Designing a minibinder against phage regulatory protein CII

The target was phage regulatory protein CII from Xanthomonadaceae.

Target sequence: MHIIDAAHKTVHAYPGGSESLAPRIGMSAAVLRNKVNPNNTTHHLTLVEASEVMGVTGDDRILHALAAQHGYTLQRVDTPTTGSLLTALLSASSAKGKLAEIINDALADGRITPNEANDIATSCGDAQAFLAQVAQHARAAVEKGRAAA

Starting binder, 82 residues: HKTEAEKEQERKDLRELIALLKQIYPNLETIESMRENNIEALEGMGEEELLNFLKEFLQIVRILMIIVKKNIKIYKEDLAAV

All structures and binding effects here were computed rather than measured, and they may be mistaken.

We began with F53R/I63L in the binder's second helix. F53 lay against target L89, A92, S93, K96 and F130, and I63 touched target I103. The pair was predicted to weaken affinity, so the starting design remained our baseline. L63 still reached I103, but R53 gave up the ring's packing and put a positive charge near K96, probably the costlier change.

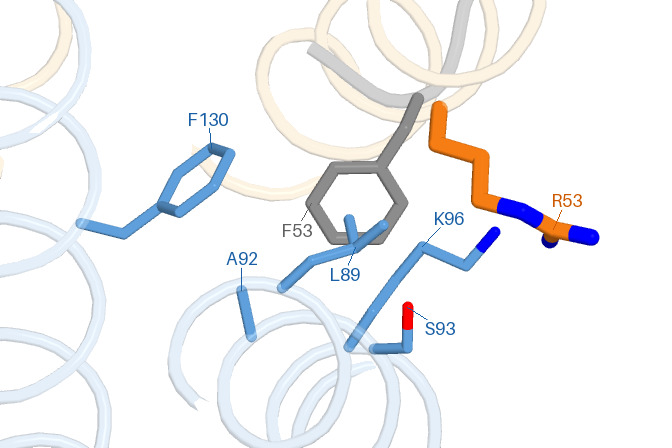
F53R beside target L89, A92, S93, K96 and F130, with the old side chain gray, the new one orange and target residues blue. Here and below, any dashes link polar atoms that lie close in one sampled model; the text goes by what most predictions agree on, which may be fewer bonds.

Next came I31M/L64W. I31, in the first helix, rested on target C124, A127 and Q128, while L64, in the second, met target L99, I103 and I120. The predicted binding call was a large loss, and the baseline stayed. No reliable bound arrangement emerged, so crowding by tryptophan is only a guess.

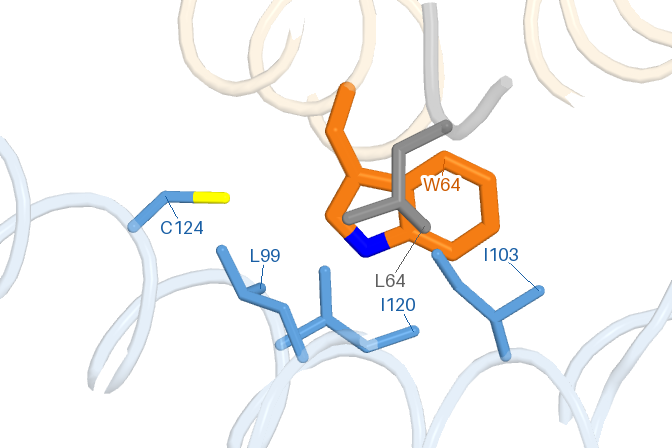
L64W with target L99, I103, I120 and C124.

In L21A/Y75R, the original leucine touched target I112, and the tyrosine lay along target R111 while hydrogen bonding to the I112 backbone. The modelled interface was far worse than the baseline's, and we dropped it. The complex could not be placed with confidence. Lost packing on this target loop, or repulsion between two arginines, might be responsible.

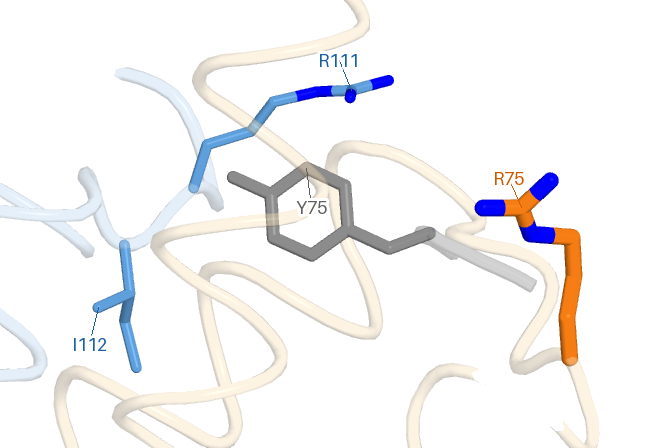
Y75R, laid onto the earlier design's pose, with target R111 and I112.

Then we had I24M/M45A/L54M. I24 covered target A117, I120 and A121; M45, in the connecting loop, covered target H137, A138 and A141; L54 only grazed target L131. Affinity was predicted to fall, leaving the baseline in place. M54 settled onto L131, but M24 missed A121 and A45 held no lasting contact. Those losses may have outweighed the gain.

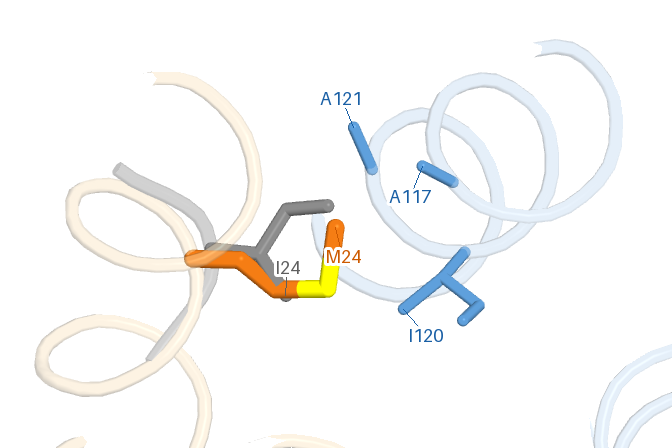
I24M with target A117, I120 and A121.

L28K/L50V replaced one leucine against target C124 and another against target L89 and F130. The computed result was a large loss of binding, and neither mutation was kept. There was no dependable complex to inspect, though a charge in a nonpolar seam and a shorter side chain could each hurt.

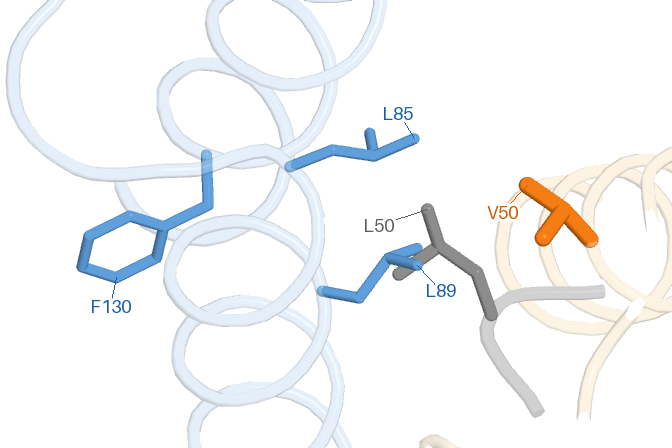
L50V with target L85, L89 and F130.

L17I/F53M/L64Y changed the leucine on target P114, the ring beside target L89 and F130, and the leucine among target L99, I103 and I120. Its predicted interface fell far below the baseline's, so we set it aside. Again the binding arrangement was uncertain, and no single mutation could be blamed.

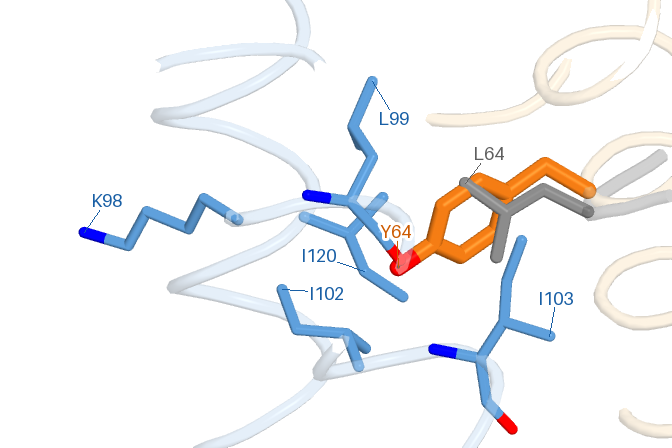
L64Y with target K98, L99, I102, I103 and I120.

L64F/N71K/D78E revisited that same leucine. Alongside it, N71 hydrogen bonded to the target backbone at G110 and I112, and D78 formed a salt bridge with target R111. The variant was predicted to weaken affinity greatly and was discarded. F64 added target I102 and E78 kept the bridge, but K71 bonded to target A106 and G110, giving up the I112 bond. Binder contacts with P114, A121 and H137 also vanished, suggesting that larger side chains had shifted the fit.

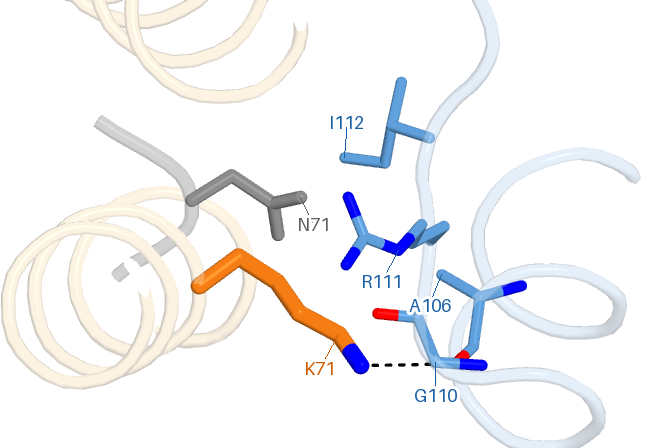
N71K with target A106, G110, R111 and I112.

R35L/N38D sat late in the first helix, where R35 had no consistent target partner and N38 touched target V134. The predicted binding call was a gain, and this became the baseline. L35 now met target L131, D38 reached V134 and A135, and binder M34 added target Q128 and A132, although binder M45 slid off H137 and A138. Leucine plausibly suited this nonpolar patch better than arginine, but the two mutations were never separated.

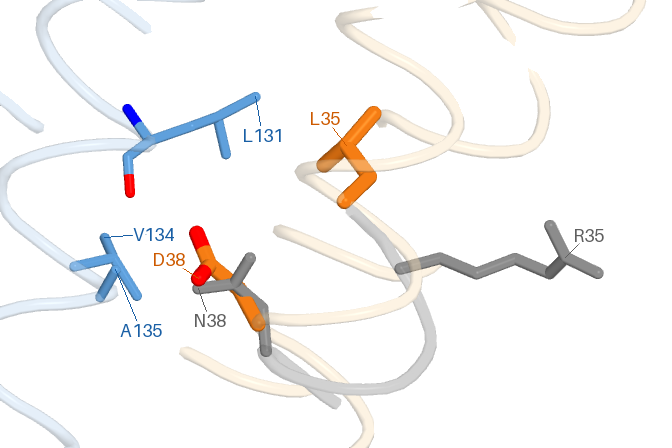
R35L and N38D with target L131, V134 and A135.

On that background came M45R/L64F/Y75K. M45 now touched target A141 and V142, L64 retained its three nonpolar partners, and Y75 lay on target R111. The modelled interface was worse, so the baseline held. R45 kept only V142, and F64 again added I102. K75 preserved the backbone bond to I112 but traded packing on R111 for a like charge beside it, a plausible penalty.

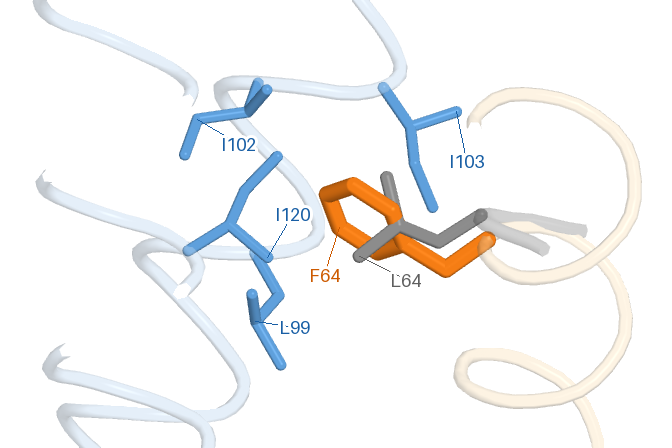
L64F with target L99, I102, I103 and I120.

In I24F/F57I/V68I, I24 had covered target A117, I120 and A121, F57 had spanned target K96 and A127, and V68 had touched target I112. Predicted affinity dropped sharply, and we kept the baseline. F24 retained its partners, but I57 no longer reached A127, I68 only skimmed I112 and I120, and binder N71 lost its bond to G110. Moving bulk from one helix to the other perhaps spoiled their joint fit.

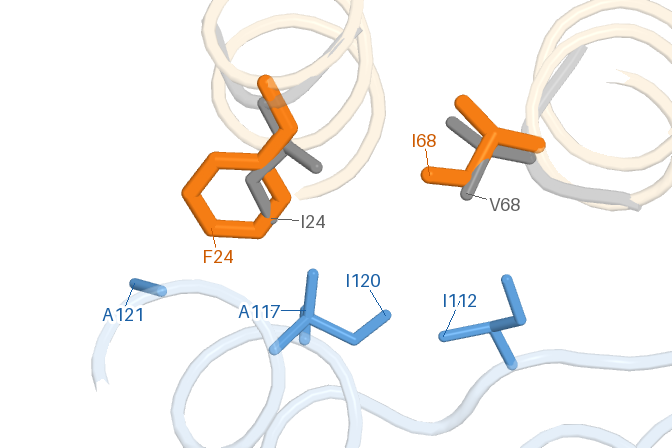
I24F and V68I with target I112, A117, I120 and A121.

L42Q/L54V/F57V altered residues resting on target A138, on F130, and on K96 and A127, respectively. The computed call was a loss, and the variant was not carried forward. V54 held F130, but Q42 merely brushed target V134 and V57 kept only K96. Reduced nonpolar coverage was the likely cost.

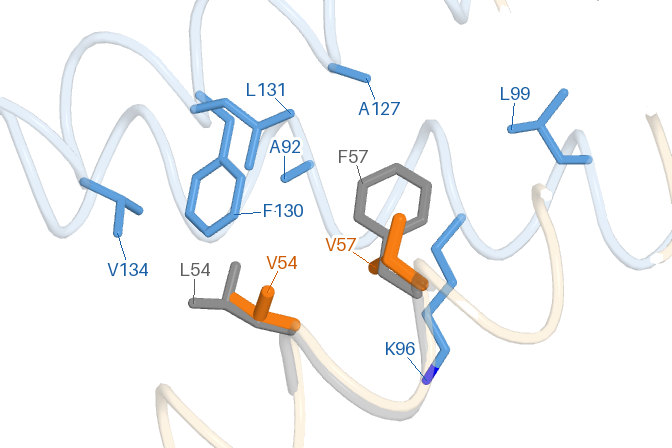
F57V and L54V with target A92, K96, L99, A127, F130, L131 and V134.

Next was L20N/I31V/I66P. L20 touched target A117, I31 sat on target C124, A127 and Q128, and I66 had no regular target contact. The predicted interface was better than the baseline's, and all three mutations were carried forward. N20 hydrogen bonded to target N118, V31 kept all three partners, and binder L28 gained target I120, though binder L21 left I112. The new bond or a closer fit around valine may have helped. P66 stayed off the target, and since proline usually strains a helix, it earned no particular credit.

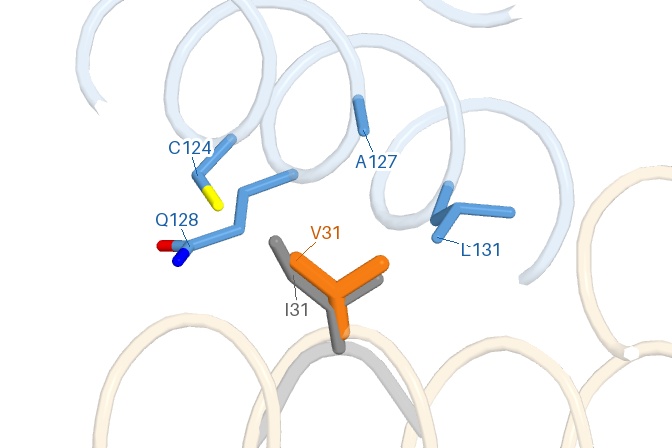
I31V with target C124, A127, Q128 and L131.

N27S/E40A changed an asparagine against target C124 and a glutamate with no stable target contact. Predicted affinity was about the same, so the baseline stayed. Serine still touched C124, and A40 remained unengaged. Binder L42 lost target V134, apparently at little cost.

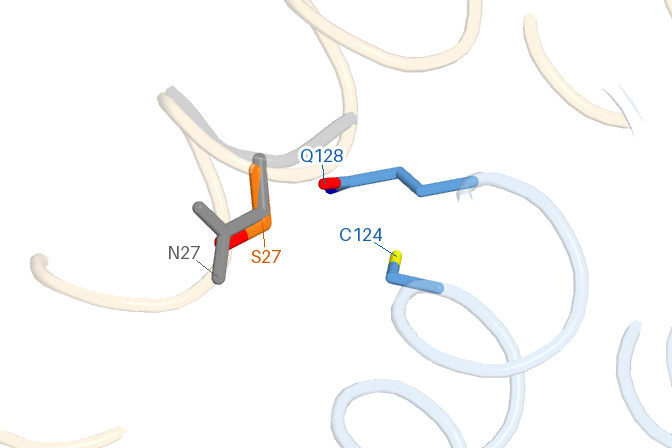
N27S with target C124 and Q128.

E8A/N27S paired that mutation beside target C124 with one at E8, which lay away from the interface. The predicted binding call was essentially no change, and we retained the baseline. S27 again held C124 and A8 found no partner, suggesting that this contact did not need asparagine's amide.

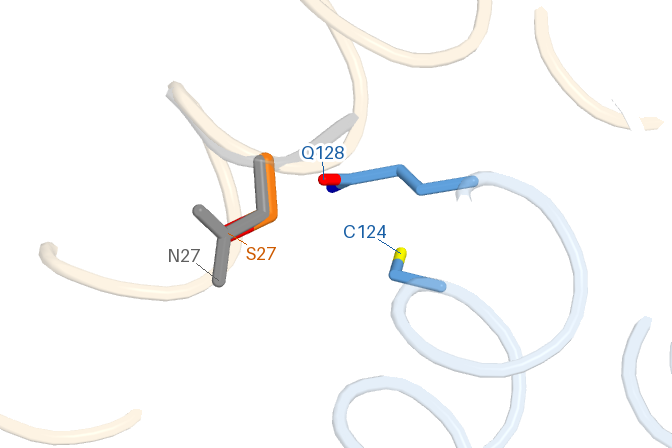
N27S, from the E8A/N27S variant, with target C124 and Q128.

In V31L/E56D/F57D, V31 had sat on target C124, A127 and Q128, E56 had bridged to target K96, and F57 now covered target A92, A95, K96 and A127. The modelled interface was far worse, and the variant was dropped. Both aspartates formed salt bridges with K96, but D57 abandoned the three alanines. L31 kept its partners while binder N27 and L28 came off C124. The added charge pair probably could not repay the lost packing.

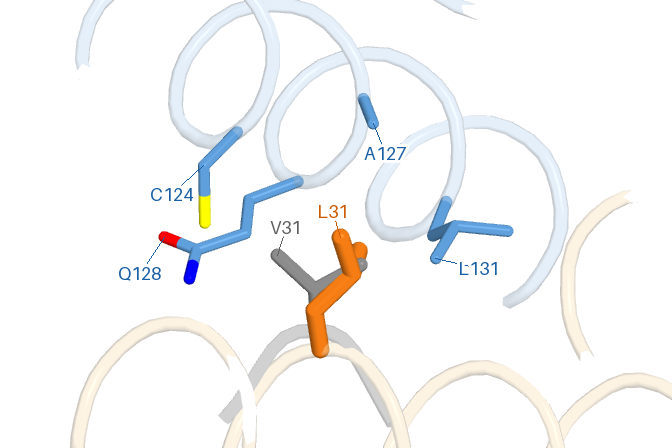
V31L with target C124, A127, Q128 and L131.

V31W/I60Y replaced the same valine and an isoleucine lying on target K96, L99 and A100. It was predicted to weaken affinity greatly, so the baseline stood. W31 reached target L99 and L131 but left Q128, Y60 exchanged L99 for I103, and binder L28 and L64 lost I120 and L99, respectively. The rings seemed to displace their neighbours.

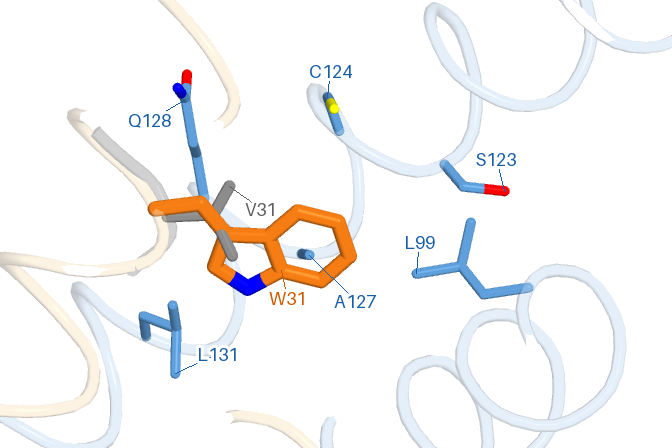
V31W with target L99, S123, C124, A127, Q128 and L131.

N27T/F57D changed the asparagine on target C124 and the ring over target A92, A95, K96 and A127. The computed binding call was a loss, and the baseline was kept. T27 preserved its contact, while D57 had only a salt bridge to K96. Since position 27 had tolerated serine, losing the ring was the likelier cause.

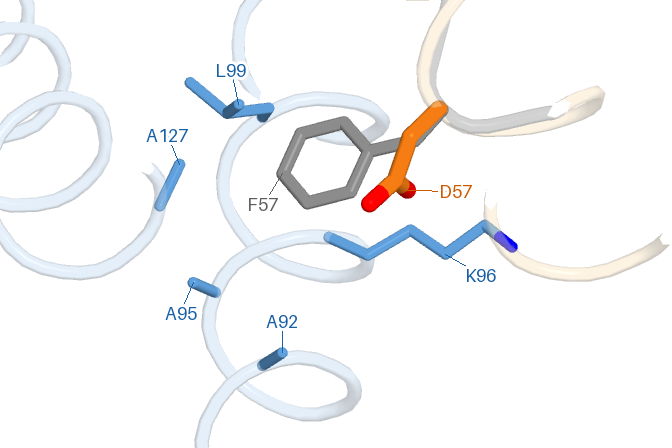
F57D with target A92, A95, K96, L99 and A127.

The best design overall carried L20N/I31V/R35L/N38D/I66P. It had a confidently modelled interface and was predicted to bind better than the start.

Final binder: HKTEAEKEQERKDLRELIANLKQIYPNLETVESMLENDIEALEGMGEEELLNFLKEFLQIVRILMPIVKKNIKIYKEDLAAV

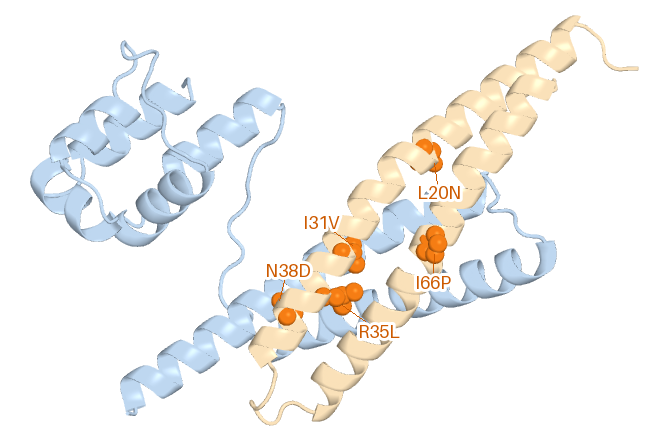
The final complex, with the target pale blue, the binder pale orange and side chains that differ from the start as orange spheres.

So what did this target want? Most mutations came in groups, so these are inferences, but the predictions favored two helices presenting well-fitted nonpolar side chains. On the binder's first helix, that meant I24 over target A117, I120 and A121, L28 and a compact V31 around target C124, and M34 and L35 at target L131. Polar residues suited the margins, with N20 bonding to target N118, D38 near target V134 and A135, and either asparagine or serine at 27.

On the second helix, the predictions favored phenylalanine at 53, against target L89 and F130, and at 57, spanning target A92 to A127. They favored aliphatic I60 and L64 around target L99. Binder N71 and Y75 held the backbone of the target's G110 to I112 loop, while binder E56 and D78 paired with target K96 and R111.

The predictions disfavored variants with aromatic bulk at binder positions 24, 31, 60 or 64, positive charge facing target K96 or R111, or a smaller residue in place of F57, even when it brought a salt bridge.